Target, an antibiotic biosynthesis monooxygenase from Neokomagataea: MSHAVHVVAIIRVTPERAPELEAELARCLRDTRKEEGSVSYQISKDLEDIGRFTAVEEWASQAAFEAHLKAPHFQALAALSEKLEAKLDIMQLQPLDPAA

Starting minibinder: MLSREEAFARELRAASGPDLMYLSFIANRARSVRIRGDVIDVLLSSGRVARAYLDADGRARLDWPAFEPGSPSAERLARALLRAYRRVLERYR

Computed backbone of the complex, before any changes:
Amino acid sequence: MSHAVHVVAIIRVTPERAPELEAELARCLRDTRKEEGSVSYQISKDLEDIGRFTAVEEWASQAAFEAHLKAPHFQALAALSEKLEAKLDIMQLQPLDPAA
Amino acid sequence: MLSREEAFARELRAASGPDLMYLSFIANRARSVRIRGDVIDVLLSSGRVARAYLDADGRARLDWPAFEPGSPSAERLARALLRAYRRVLERYR
Repeated sequence: MSHAVHVVAIIRVTPERAPELEAELARCLRDTRKEEGSVSYQISKDLEDIGRFTAVEEWASQAAFEAHLKAPHFQALAALSEKLEAKLDIMQLQPLDPAA
Repeated sequence: MLSREEAFARELRAASGPDLMYLSFIANRARSVRIRGDVIDVLLSSGRVARAYLDADGRARLDWPAFEPGSPSAERLARALLRAYRRVLERYR
């Protein structure tokens, strides 16, 4: 049985590095939205911290998420993040059930 | 016959399941691995080293700039690395 995968990722760099990271995030956003298993994928800039970006993601299945993690556009972002000394915090989440 | 380090590198590249999210930041960029007891050093293609180890309380720790030290994500990546190594040891006993 396939279950949707929900992810939130927070990515922080110094303000000086933010323009370069944003450009790569925009490329990754465009390519990720083309993936068959991407249900929703949004990356947003923090309104108070220029160097902070948040990704909110839903994937149709674990297999779809795993394909994303192996994709060239994800790997390019990961490599740039290391180069820029980005700080990452990544969470897999289960949405609360409102009927509980 | 693969060395422990070569077997570990292959394990990282073959990762799947819950650990893949964390291992994906290292696996394709690992140039070499050194393992001493419970300490794993991954030399990355950038020249930087990601170190995973168990602290005195048995908690998994990660020393690598791409994750905030002491954060839950850093701990999860460190645990993923240590689990991958344990699987290699169990396979090649």

The site spans a helical stretch of the target, including E66, L69 and E82, and a strand running from K87 to Q92. The binder covers it mainly with helix 2 and several loops. All structures and outcomes here come from computation, not experiment. Changes are always in the binder, and each mutant is compared with the template, the best design so far, which is replaced only when a mutant outranks it.

Problem. What does L44->A, in strand 2, do?

Solution. Predicted binding is reduced. Leucine only grazes target E82, but with alanine that contact goes, and binder S24 and F25 lose contacts too. Leucine may help position helix 2.

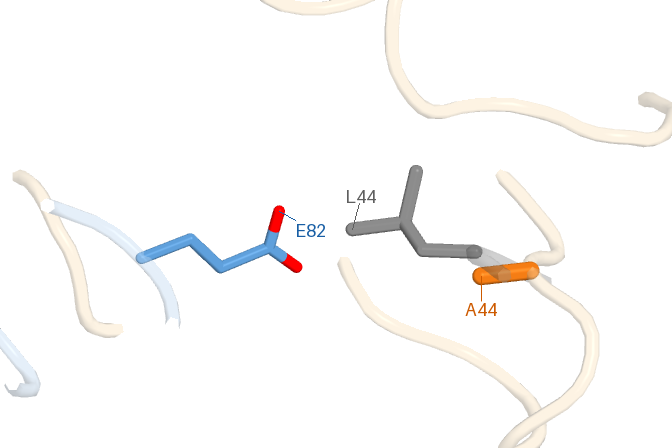
L44->A beside target E82, with the old side chain gray, the new one orange and the target blue. Each close-up shows one of several predicted models, with close polar atoms joined by dashes; only those that persist from model to model count as bonds in the text.

Problem. How do N28->G in helix 2 and W64->S in a loop fare together?

Solution. Predicted binding is essentially unchanged, and the template stays. Glycine, like asparagine, brushes target Q75. Serine gives up tryptophan's packing against target E82, but binder L44 now packs there, perhaps compensating.

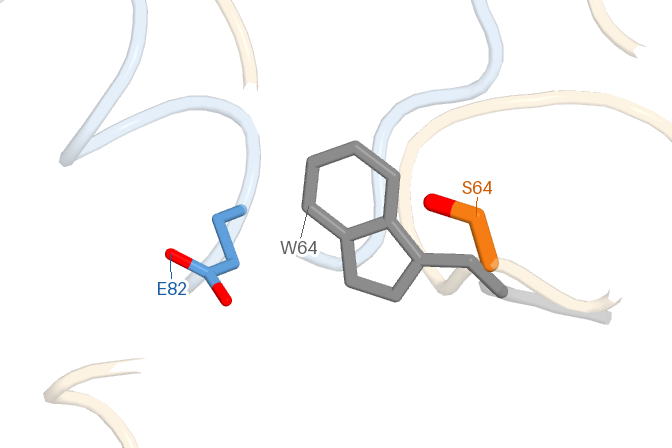
W64->S near target E82.

Problem. What follows from the loop change S46->I?

Solution. The mutant ranks lower. A hydrogen bond to target E82 gives way to packing, and a carboxylate probably prefers a hydroxyl neighbor to a hydrocarbon.

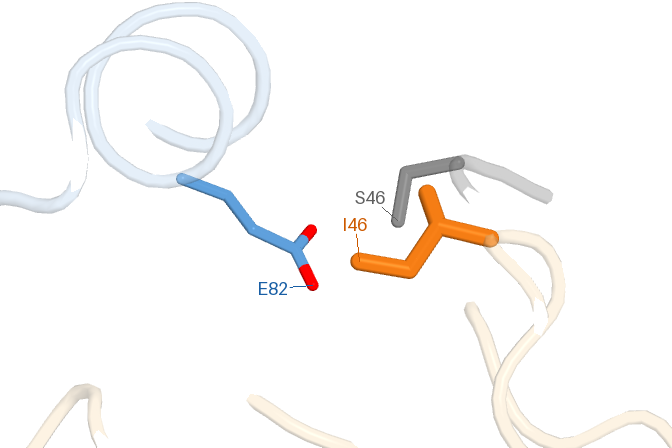
S46->I beside target E82.

Problem. What if S46->V accompanies R29->K in helix 2?

Solution. This is expected to be a weaker binder. Arginine packs against target A79 and forms a salt bridge with target E82, which lysine hardly reaches. Valine cannot replace serine's hydrogen bond, so that glutamate loses both polar partners.

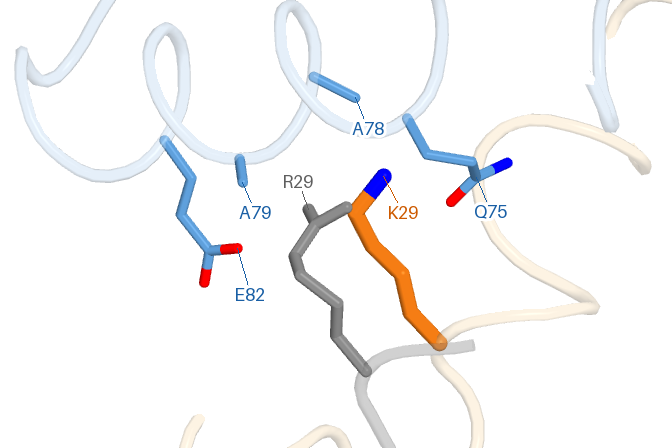
R29->K with target Q75, A78, A79 and E82.

Problem. What does the loop change G17->K do?

Solution. It is predicted to impair binding. Glycine's backbone hydrogen bond to target E66 disappears, and lysine merely skims target Q62. The loop may need glycine's flexibility to approach closely.

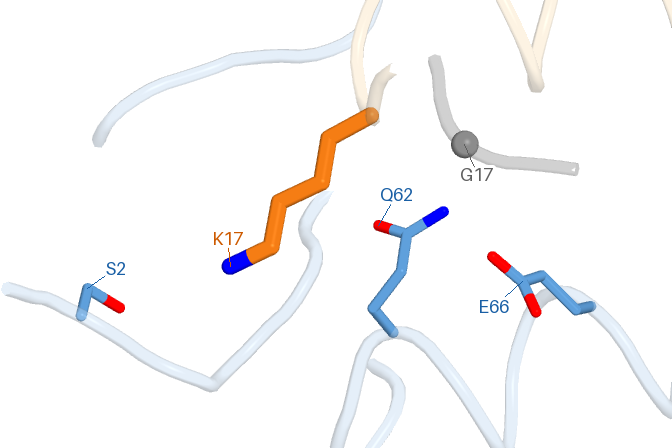
G17->K near target Q62 and E66.

Problem. How does the pair L44->Y and W64->Y compare?

Solution. It ranks lower. Both original residues touch target E82, but the mutant cannot be placed reliably on the target, so its contacts offer no explanation.

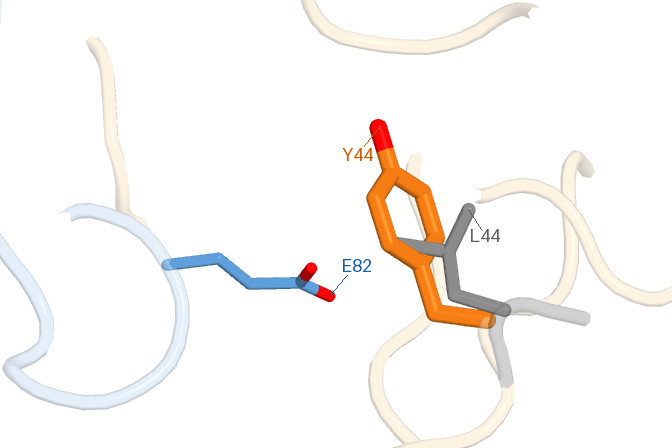
L44->Y with target E82.

Problem. What happens with N28->A alone?

Solution. Predicted binding is improved, and this becomes the template. Where asparagine brushes target Q75, alanine packs against target L69. The pose shifts, and binder S24 gains hydrogen bonds to target Q62 and E66. Alanine favors helices more than asparagine or glycine does, and its methyl plausibly suits the nonpolar leucine.

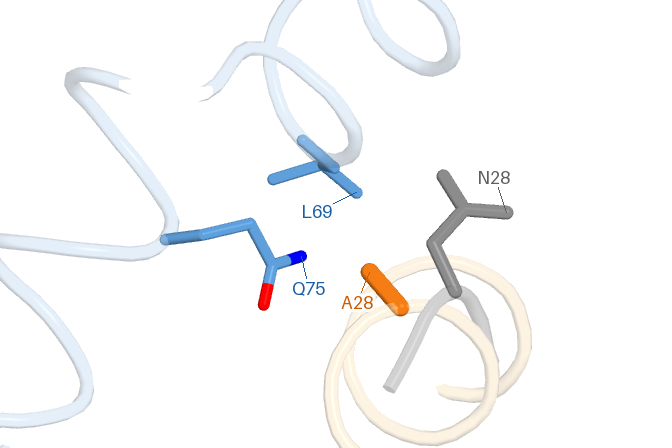
N28->A with target L69 and Q75, the old binder overlaid on the new pose.

Problem. What comes of R48->P in strand 3 with the loop change P65->E?

Solution. Predicted binding is greatly reduced. Arginine's light contacts with target E82 and E85 vanish, while binder position 65 keeps its backbone hydrogen bond to target K87. Proline may disrupt the strand, or the acidic patch may repel glutamate.

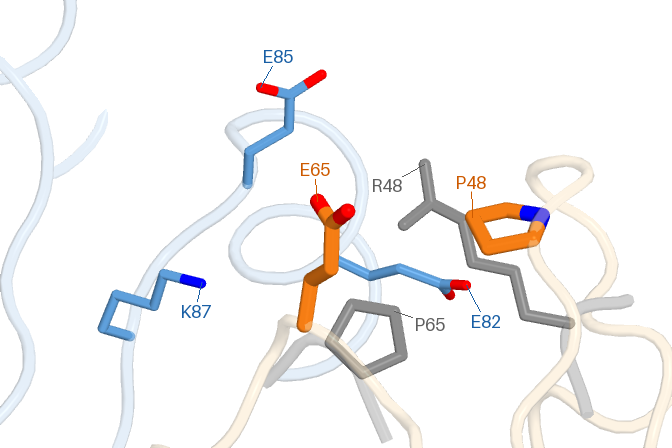
P65->E and R48->P with target E82, E85 and K87.

Problem. How about S46->K with P65->Y?

Solution. The pair is computed to be unfavorable. Tyrosine keeps the backbone bond to target K87 and adds packing against target E85. Lysine, however, trades serine's hydrogen bond to target E82 for a faint touch on target K83, possibly the greater cost.

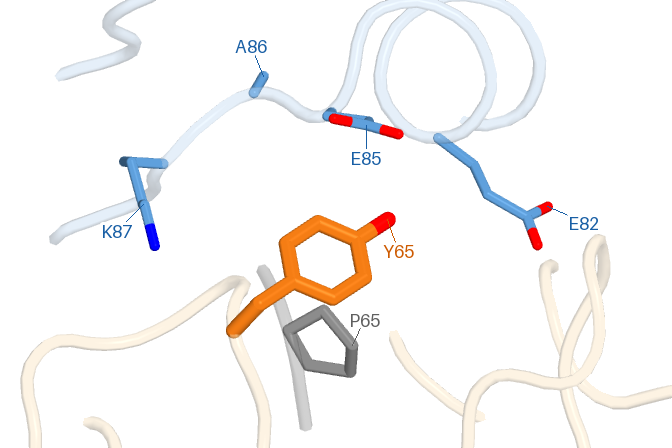
P65->Y with target E82, E85, A86 and K87.

Problem. What does R29->K do alongside W64->Q?

Solution. The mutant ranks far lower. Lysine packs against target A78 and E82, replacing arginine's glancing contacts, while glutamine loses tryptophan's touch on E82. Binder S24 also loses its bonds to target Q62 and E66, but the contacts do not clearly explain so large a drop.

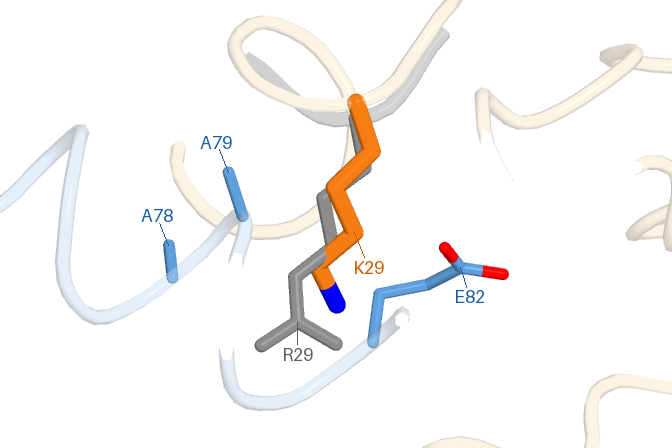
R29->K with target A78, A79 and E82, the old binder overlaid on the new pose.

Problem. How do the strand changes L44->I and R48->H fare?

Solution. Predicted binding is reduced. Isoleucine grazes target E82 as leucine does, and histidine turns arginine's light contact with that glutamate into packing and a hydrogen bond. These apparent gains leave the result unexplained.

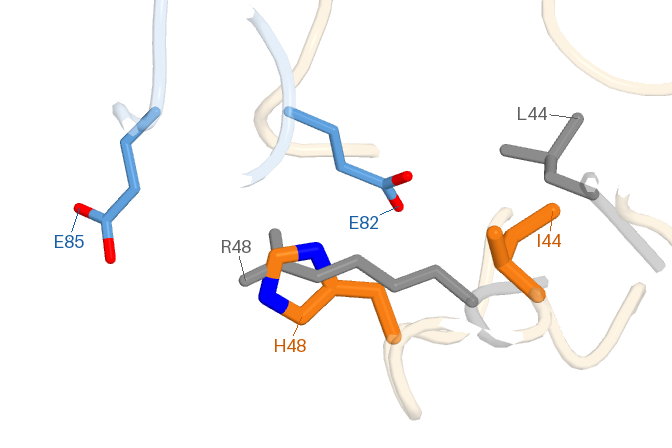
R48->H and L44->I with target E82 and E85.

Problem. What results from L20->A and R29->S, both in helix 2?

Solution. The mutant is expected to be a stronger binder, and both changes enter the template. Position 20 moves its packing from target Q62 to E66, and serine settles against target E82, replacing arginine's loose contacts. Binder G17 gains backbone hydrogen bonds to target Q62 and E66. Smaller side chains may let the helix seat better, though neither change is tested alone.

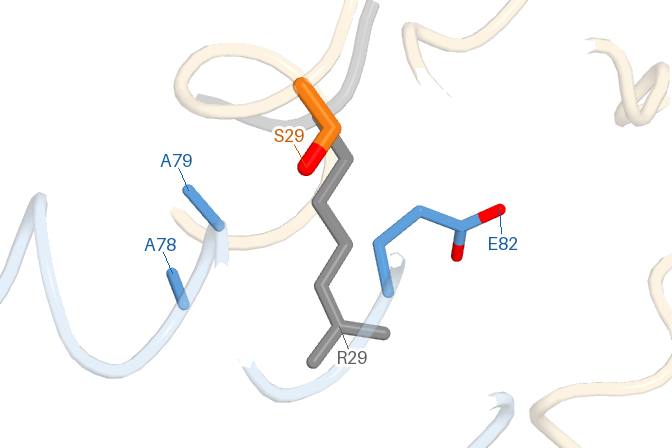
R29->S with target A78, A79 and E82, the old binder overlaid on the new pose.

Problem. What if A20->L is combined with the loop change F67->Y?

Solution. This is computed to be strongly unfavorable. Leucine extends alanine's packing from target E66 to L69 and K70. Phenylalanine rests on target L88 and I90, but tyrosine keeps only L88. Its hydroxyl may suit that nonpolar patch poorly, although either change could be responsible.

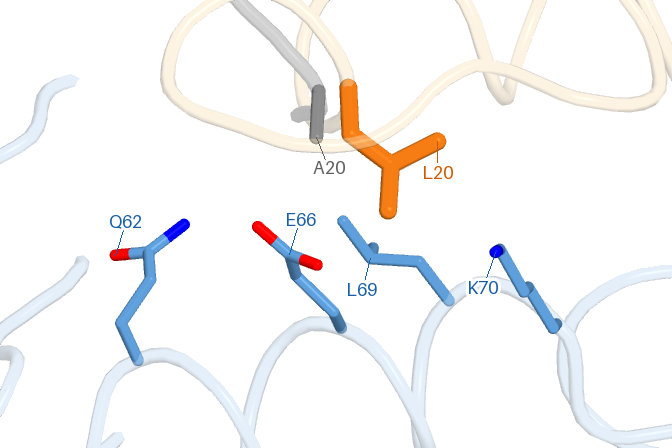
A20->L with target Q62, E66, L69 and K70.

Problem. How do A20->V and F25->T, in helix 2, compare?

Solution. The mutant ranks about the same, and neither change is kept. Phenylalanine covers target F74, A78, L88 and I90, whereas threonine reaches only L88. Valine keeps target E66 and adds L69, which, with new contacts elsewhere, may offset the loss.

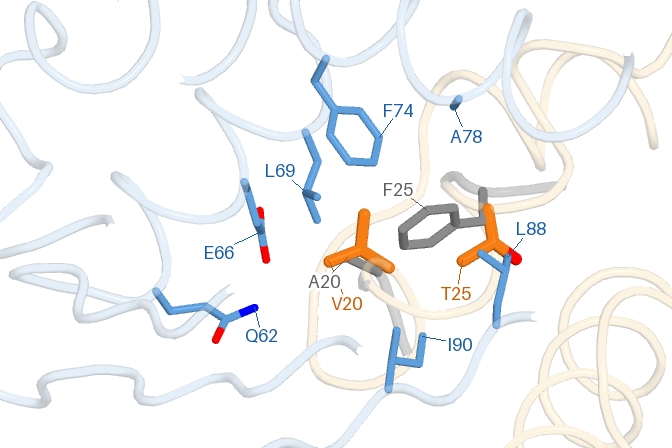
F25->T and A20->V with target E66, L69, F74, A78, L88 and I90.

Problem. What about M21->P in helix 2 with P65->K?

Solution. The pair is predicted to improve binding and joins the template. Proline retains methionine's packing against target F65 and Q92, exchanging V7 and I90 for L69. Lysine preserves the backbone bond to target K87. Proline may suit the helix's first turn, and lysine the nearby acidic patch, but their effects cannot be separated.

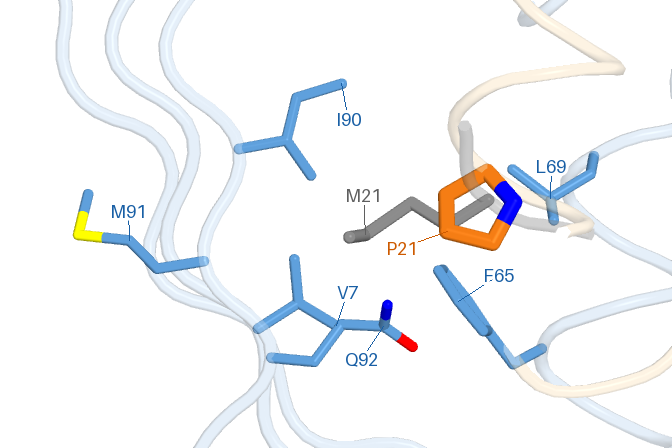
M21->P with target V7, F65, L69, I90 and Q92.

Problem. What does the loop change A30->I do with R48->H?

Solution. A much weaker binder is expected. Position 30 makes no lasting target contact either way. In this template, arginine forms salt bridges with target E82 and E85 and hydrogen bonds to the backbone of target E82 and K83. Histidine, shorter and mostly neutral, holds only E85, a likely source of the loss.

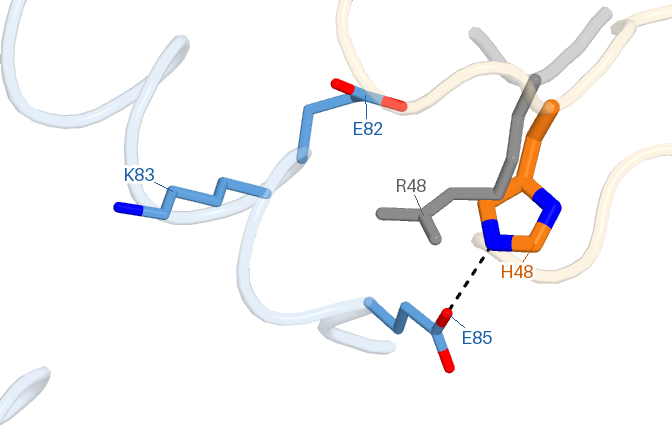
R48->H with target E82, K83 and E85.

Problem. How does L44->K fare with the loop change A66->N?

Solution. Predicted binding is sharply reduced. Lysine adds a salt bridge where leucine only packs against target E82. Asparagine keeps alanine's backbone bond to target L88 and adds bonds to the backbone of target S81 and A86. Yet binder R48 loses its hold on target E82 and K83, suggesting that the newcomers displace a better partner.

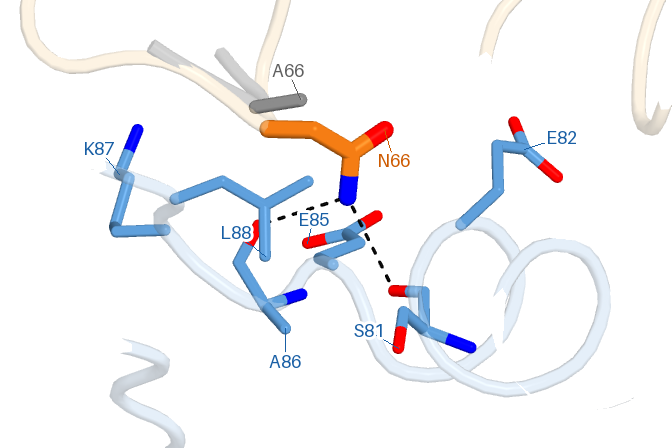
A66->N with target S81, E82, A86 and L88.

The best design carries L20->A, M21->P, N28->A, R29->S and P65->K, and ranks far higher than the start: MLSREEAFARELRAASGPDAPYLSFIAASARSVRIRGDVIDVLLSSGRVARAYLDADGRARLDWKAFEPGSPSAERLARALLRAYRRVLERYR

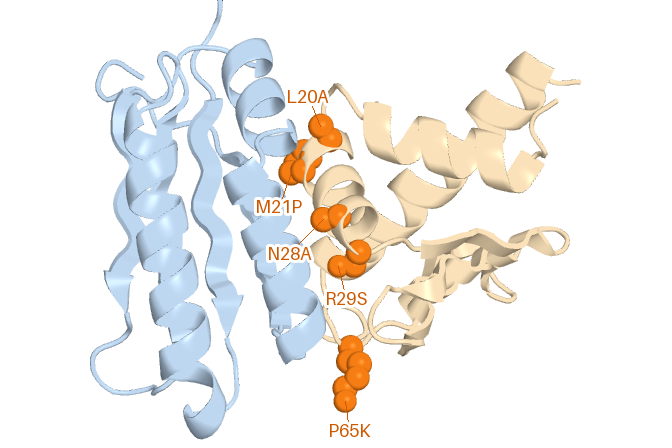
The final complex, with the target pale blue, the binder pale orange and changed side chains as orange spheres.

The predictions favor a binder with compact side chains along helix 2: alanine at 20 and 28, proline at 21 against target F65 and L69, and serine at 29. Of these, only A28 shows a benefit in isolation. Binder Y22, F25 and F67 cover the nonpolar surface around target L88 and I90, although F25 appears replaceable when valine occupies position 20. Backbone hydrogen bonds from binder K65 and A66 secure the target strand, while G17 bonds to the helical side.

At target E82 and E85, the predictions favor a long, positive arginine at binder position 48, supported by a hydroxyl at 46 and leucine at 44. They disfavor every tested mutant that replaces one of these three, even when new contacts appear, as well as lysine at 17 and tyrosine at 67 paired with leucine at 20.